Designing an antibody Fv against an acyl carrier protein

The target was an acyl carrier protein from uncultured Campylobacter sp.: MKVKVEDILELIKETGVLVDVNTLKSDKILSDQGIDSLDIANIFLNIQEKYDVVIPIEKTQELNSIDKILDYIN

The starting Fv, numbered sequentially along each chain, was: VH: QVQLVQSGAEVKKPGSSVKVSCKASGYSLSNFVIHWVRQAPGQGLEWMGVILPIFGSTDYNQRFKGRVTITADESTSTAYMELSSLRSEDTAVYYCARGEFLGSYINYWGQGTLVTVSS VL: DIVMTQTPLSLSVTPGQPASISCRSSRSFVSRLQLRRLHWYLQKPGQSPQLLIYKGSKRNIGVPDRFSGSGSGTDFTLKISRVEAEDVGVYYCSQSLHTLVTFGQGTKLEIK

Structure prediction before any mutation:
């Protein structure tokens, strides 16, 4: 089953970020959209646990948008 | 084996600053997060803040924001916590502690550094 | 701030008997992912704190299986099925739901 943008937006909302997730663009860098580095780390942790995937620490700077995260996990 | 070795005890006057160091042996700081936690005599644990070296970012407990600065030197594998405008109630043991980058818990603690603020 | 409230603050237990420590959060942990943000630490006398239980219920390396963690919503519990002399110290729960980490006020466990 393929993970969609909406699934990642819901996961970001569950992380409890301050940004309204409805304003997020899937092709834009998350940190440029008001999501700070600690929130990004928590988002990656939640992705690993929800989708049972491993995100190596060296990949975390590369996977800096929803679209790039989806490309990695699908 | 992970070891976090902190700088020695300090006695400070009110209004001054203190900078505590925390050297990680055997590992690069960029792979982990470093927390700072303090404990006043006979009291519980109080989280002060964290540095995520891979992102070059910090976050602070709002109670200390403006007085605390956390930094890291990757070349020496050393993290630092500086607390300014010291008051007598800042007398405490200050711990550095390592968390996993993609983990929300603290799994290794330094030995602690006693900072005494007295007039 | 998320406030973590521990009860009891002090506990005296006969060796071999069970012990239970409660931790209540001012904010509900509403999802399975959020439940993994609750942790327990033990500070033995004269020592630095050490990780005991992480991600709600996982035991750290070297932690005996007589320790267990559970809970949901706002209520979390650390249980020791059979207290031993080496278990003395102060137990702290901790939350890390967001960037701010907070600890409970601690529960001192003593042997009577």

Every structure and outcome below came from computational prediction, not from experiment.

Step 1 made heavy-chain Phe55Ser and light-chain Arg37Asp, and the variant ranked worse than the starting design, which remained the template. In CDR-H2, Phe55 had rested against the target's Ser37, Ile40 and Gln61. In CDR-L1, Arg37 had lain along target Leu45 and hydrogen-bonded to Asn46. The variant could not be placed reliably, but losing an aromatic ring and putting a negative charge near an acidic target were both plausible costs.

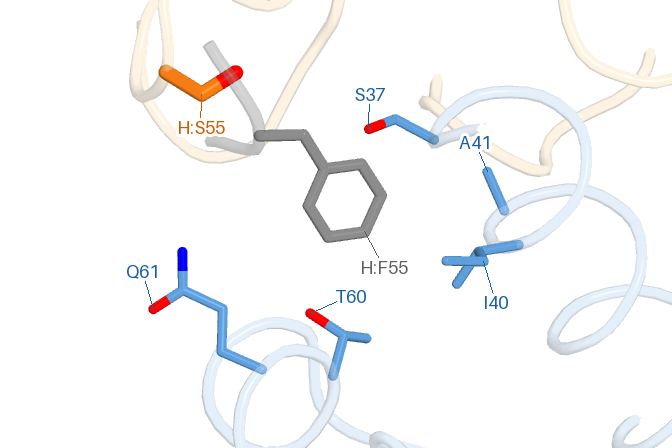
Heavy-chain Phe55Ser, overlaid on the template's pose near target Ser37, Ile40 and Gln61, with the old side chain gray, the new one orange and target residues blue. Throughout, dashed lines are the polar contacts of just the one model drawn; the text goes by what most predictions agree on, which may be fewer bonds.

Step 2 paired heavy-chain Phe55Met with heavy-chain Phe101Glu and ranked about level with the template, so neither was kept. Met55 still offered a sizable nonpolar side chain, meeting target Ile40 and Thr60. In CDR-H3, Phe101 had covered target Ala41, Ile57 and Thr60, whereas Glu101 only grazed Ile57. New contacts elsewhere, including a hydrogen bond from light-chain Thr99 to target Asp36, may have offset that loss.

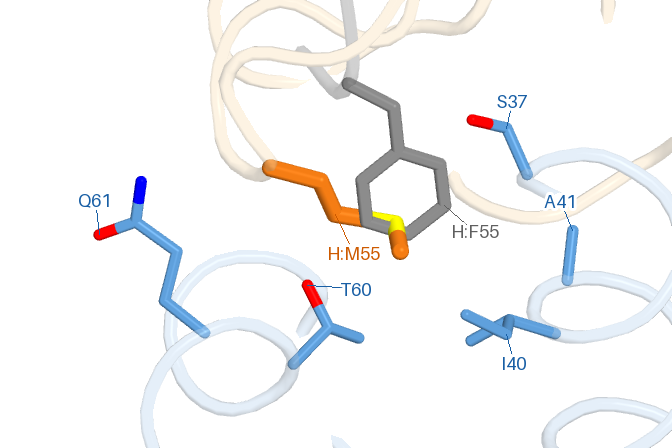
Heavy-chain Phe55Met near target Ser37, Ile40, Thr60 and Gln61.

With heavy-chain Val50Asn and Ser104Arg, step 3 was far inferior by the score. Val50 had made a nonpolar contact with target Leu38, and Ser104 had just brushed target Leu45. No dependable pose emerged. A polar amide may have suited the first leucine poorly, or the long arginine may have crowded the second.

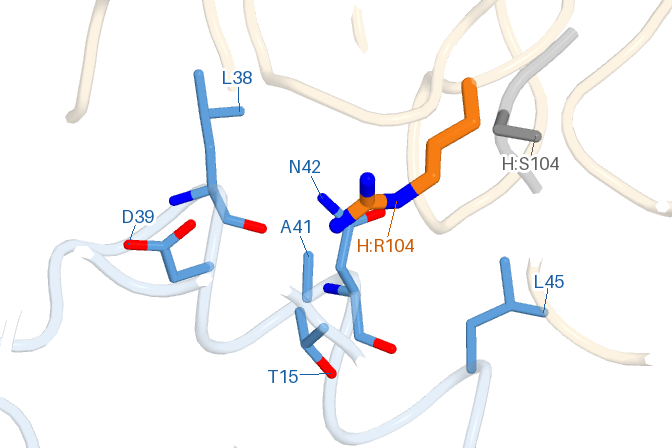
Heavy-chain Ser104Arg, overlaid on the template's pose near target Asp39, Asn42 and Leu45.

Step 4, heavy-chain Ser57Leu with light-chain Arg37Thr, ranked far worse. Leucine could not supply the hydrogen bond that Ser57 had made to target Ser37, and threonine was probably too short to span target Leu45 and Asn46 as arginine had. The variant's placement was uncertain. Both replacements of Arg37 had now accompanied a decline, though each had a partner that could share the blame.

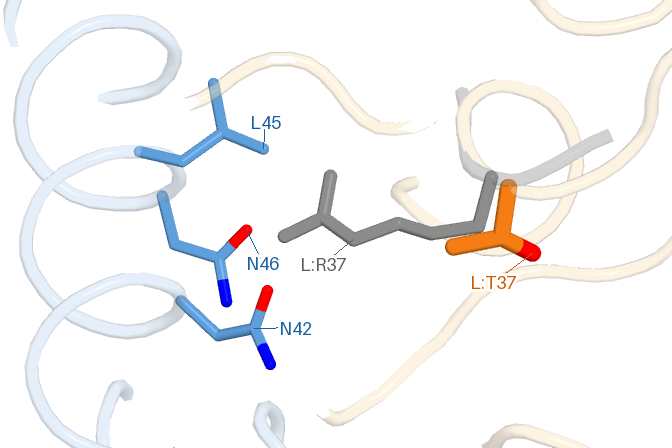
Light-chain Arg37Thr near target Asn42, Leu45 and Asn46.

Heavy-chain Leu52Phe and light-chain Arg36His, in step 5, left the ranking essentially unchanged, and the template stayed. The larger Phe52 kept leucine's contact with target Leu38 and also reached Ser37 and Ala41. His36 replaced arginine's salt bridge to target Glu49 with a hydrogen bond. Either both changes were tolerated, or broader nonpolar contact made up for weaker charge pairing.

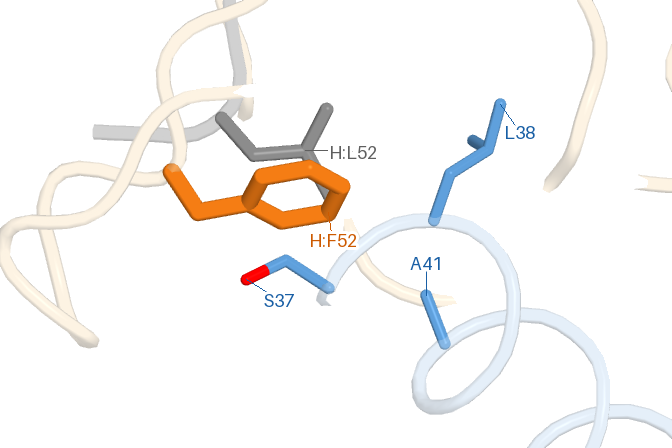
Heavy-chain Leu52Phe beside target Ser37, Leu38 and Ala41.

Step 6 introduced light-chain Ser31Ala and Lys55Arg, and this variant was predicted to bind more weakly. Ser31 had sat against target Glu14, while Lys55, in CDR-L2, had formed a salt bridge with target Glu49. Alanine removed a hydroxyl, and arginine kept the charge in a bulkier group. With no trustworthy pose, the contacts could not explain the decline.

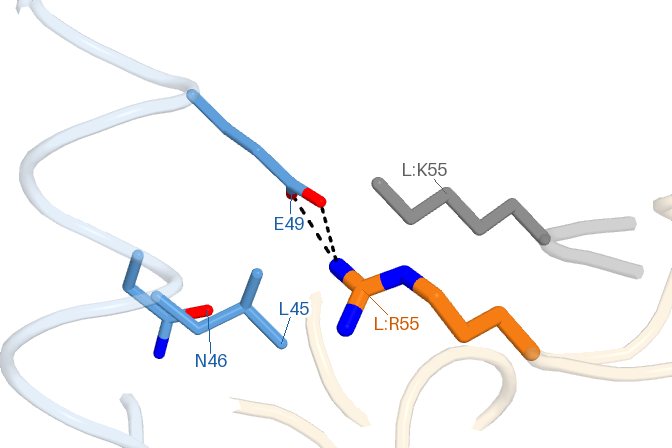
Light-chain Lys55Arg near target Leu45, Asn46 and Glu49.

Step 7 combined heavy-chain Ile54Leu with light-chain Arg32Phe, ranked far better and became the template. The changed residues themselves explained little. Ile54 had contacted target Ile57 and hydrogen-bonded through its backbone to Gln61, whereas Leu54 only skimmed Ile57 and Thr60. Arg32 had had no stable partner, and Phe32 merely brushed target Glu49.

Around them, however, heavy-chain Asn31, Ser57 and Leu102 gained contacts with target Ile57, Leu38 and Gln48, respectively. Light-chain Gln34 lost its hydrogen bond to the backbone of target Glu14, but light-chain Ser31 now hydrogen-bonded to that glutamate, and light-chain Leu33 touched a wider patch. The pair may have let the loops settle more snugly, though neither change could be credited alone.

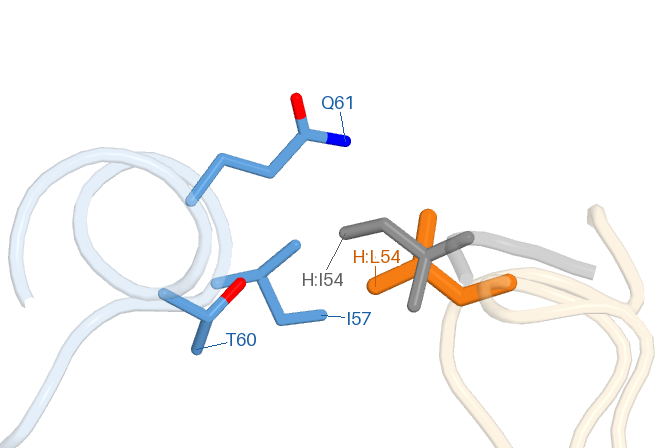
Heavy-chain Ile54Leu near target Ile57, Thr60 and Gln61.

Step 8 tried heavy-chain Leu102Lys and light-chain Leu33Asn, which proved far inferior to the new template by the score. Leu102 had nestled against target Ala41, Phe44 and Gln48, and Leu33 against target Glu14, Asn46, Glu49 and Lys50. No reliable pose was found. Lysine probably brought a charge into a largely nonpolar patch, while asparagine lacked the greasy surface to lie along the carbon stems of the target's polar side chains.

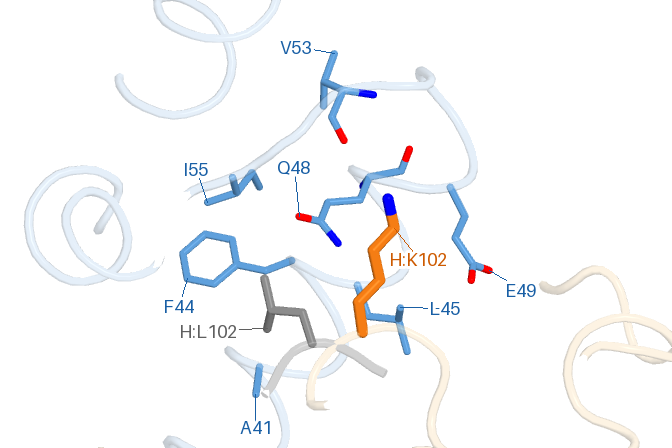
Heavy-chain Leu102Lys, overlaid on the template's pose near target Ala41, Phe44, Leu45 and Gln48.

In step 9, heavy-chain Gly103His with light-chain Ser31Asp roughly tied with the template and was not adopted. His103, like glycine, hardly reached target Leu45. Asp31 lost the hydrogen bond to target Glu14, as might be expected between two acids, and light-chain Arg36 lost its salt bridge to target Glu49. Heavy-chain Phe55 gained contacts with target Phe44 and Thr60, perhaps in compensation. The bond from Ser31 therefore seemed dispensable in this setting.

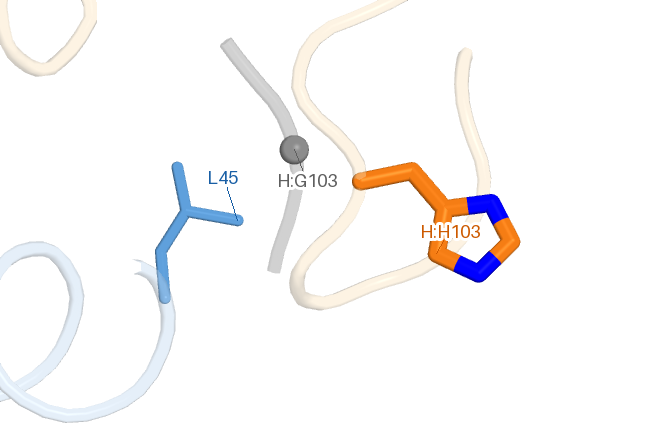
Heavy-chain Gly103His near target Leu45.

Light-chain Ser31Gly and Leu33Val made up step 10, and the design was predicted to bind far more weakly. Gly31 kept only a glancing contact with target Glu14. The shorter Val33 still met target Glu14 and Asn46 but no longer Glu49 or Lys50, which light-chain Phe32 contacted instead. Heavy-chain Leu102 also lost touch with target Gln48. Since step 9 had shed similar contacts at little cost, altered shape or flexibility of CDR-L1 may also have mattered.

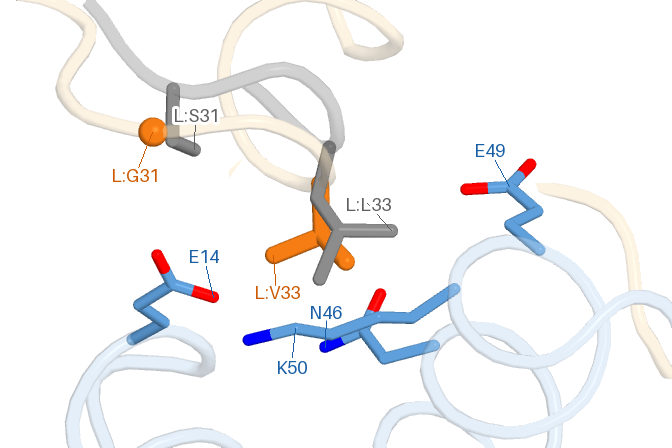
Light-chain Leu33Val and Ser31Gly near target Glu14, Asn46, Glu49 and Lys50.

Step 11 brought in heavy-chain Ser57Gly and light-chain Leu100Pro, and it ranked worse. Glycine gave up serine's hydrogen bond to target Ser37 and its contact with Leu38. Together with step 4, this suggested that the position suited a small hydrogen-bonding side chain. Neither Leu100 nor Pro100 steadily touched the target, although proline could have reshaped CDR-L3.

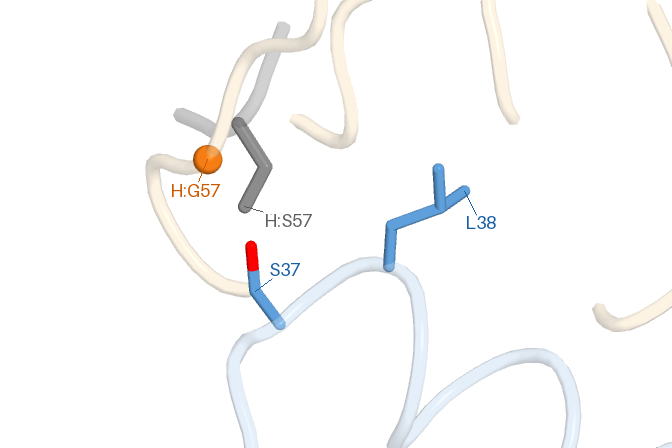
Heavy-chain Ser57Gly beside target Ser37 and Leu38.

For step 12 the changes were heavy-chain Phe55Pro and light-chain Ser31Ala, and the result ranked far worse. Pro55 retained the contact with target Ser37 but not with Ala41, and Ala31 lost hold of target Glu14. Light-chain Leu33 also slipped away from target Glu14 and Asn46. Methionine had been tolerated at heavy-chain position 55, whereas serine and proline accompanied declines, so a large nonpolar side chain seemed preferable.

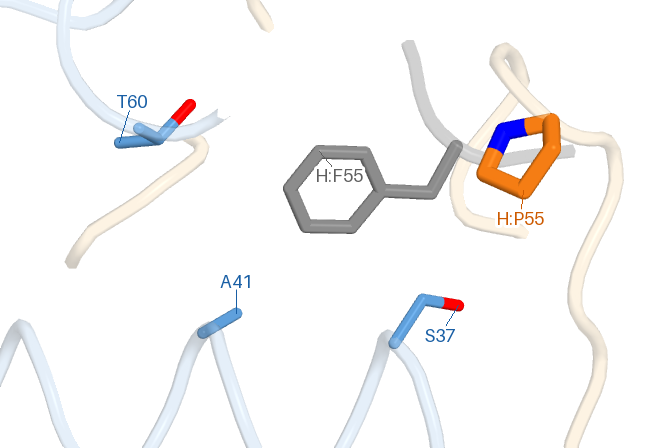
Heavy-chain Phe55Pro near target Ser37, Ala41 and Thr60.

Step 13, with heavy-chain Ser30Pro and light-chain Leu33Phe, was inferior by the score. In CDR-H1, Pro30 grazed target Ile57 just as serine had. Phe33 reached target Leu11 and kept Glu14, Asn46 and Lys50, but lost Glu49. The hydrogen bond from light-chain Ser31 and the salt bridge from light-chain Arg36 also disappeared. The ring may have displaced its neighbors, and with the asparagine and valine results this pointed to leucine as the best fit tried.

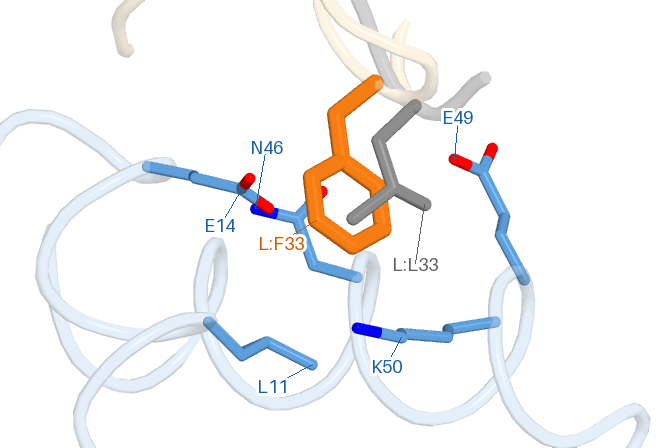
Light-chain Leu33Phe among target Leu11, Glu14, Asn46, Glu49 and Lys50.

Step 14 joined heavy-chain Asn31Glu to heavy-chain Gly103Val, was superior by the score and became the template. The contacts did not account for the gain. Glu31 touched target Ile57 less than asparagine had, Val103 stayed at the fringe of target Leu45, and light-chain Arg37 lost a salt bridge it had been making to target Glu49. Branched valine might have steadied CDR-H3 in a way that glycine and histidine did not, but its effect was never isolated.

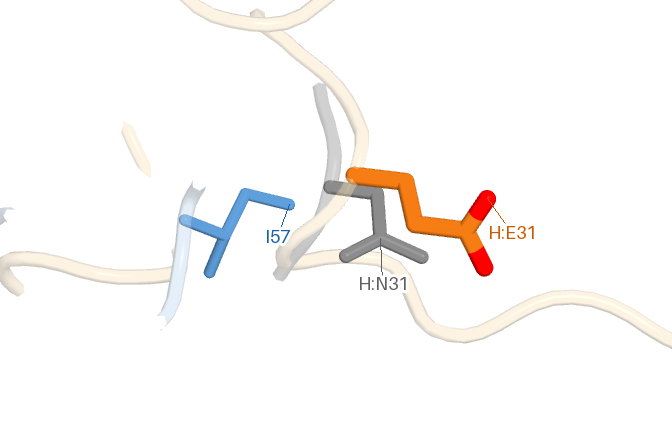
Heavy-chain Asn31Glu near target Ile57.

Heavy-chain Leu52Gly and Thr58Asp, in step 15, ranked worse than that template. Leu52 had rested against target Leu38 and Thr58 had brushed it, but neither replacement held any steady contact. Heavy-chain Leu54 moved from target Ile57 toward Ala41, Phe44 and Thr60, while heavy-chain Phe55 lost its contact with target Ser37 and heavy-chain Ser57 its hydrogen bond there. Because phenylalanine had been tolerated at position 52, nonpolar bulk there probably helped hold CDR-H2 in place.

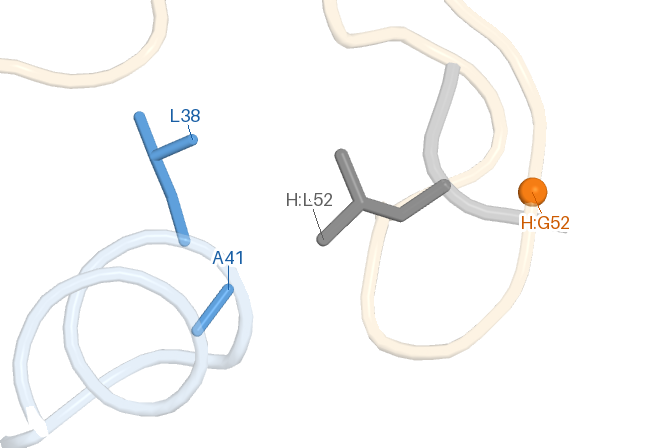
Heavy-chain Leu52Gly near target Leu38 and Ala41.

The best design overall came from step 14 and carried heavy-chain Asn31Glu, Ile54Leu and Gly103Val with light-chain Arg32Phe. It ranked far better than the start, and its interface was predicted with moderate confidence.

Its sequence was: VH: QVQLVQSGAEVKKPGSSVKVSCKASGYSLSEFVIHWVRQAPGQGLEWMGVILPLFGSTDYNQRFKGRVTITADESTSTAYMELSSLRSEDTAVYYCARGEFLVSYINYWGQGTLVTVSS VL: DIVMTQTPLSLSVTPGQPASISCRSSRSFVSFLQLRRLHWYLQKPGQSPQLLIYKGSKRNIGVPDRFSGSGSGTDFTLKISRVEAEDVGVYYCSQSLHTLVTFGQGTKLEIK

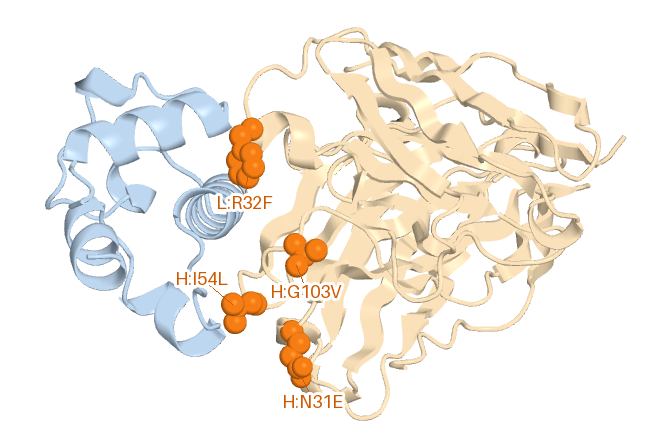
The whole final complex, with the target pale blue, the binder pale orange and side chains that differ from the start as orange spheres.

On the heavy-chain side, the predictions favored nonpolar cover for the target: leucine or phenylalanine at position 52 against Leu38, phenylalanine or methionine at 55 near Thr60, and leucine at 102 against Ala41 and Phe44. Heavy-chain Ser57 supplied a compact hydrogen-bonding partner for target Ser37. Heavy-chain Leu54 and Phe101 lay against target Ile57, although the ring at 101 appeared replaceable.

On the light-chain side, they favored leucine at position 33 amid target Glu14, Asn46, Glu49 and Lys50, and a long arginine at 37 across target Leu45 and Asn46. Light-chain Arg36 and Lys55 paired with target Glu49, with histidine tolerated at 36. Light-chain position 31 fared better with serine or aspartate than with alanine or glycine. The gains came from changes at the margins of these contacts.

Every change was tested in a pair, so single-position preferences remained inferences. With that caution, the predictions argued against shrinking heavy-chain positions 52 and 55, putting polar or charged groups at heavy-chain 50 and 102, replacing heavy-chain Ser57 with leucine or glycine, shortening light-chain Arg37, or altering the size or polarity of light-chain Leu33.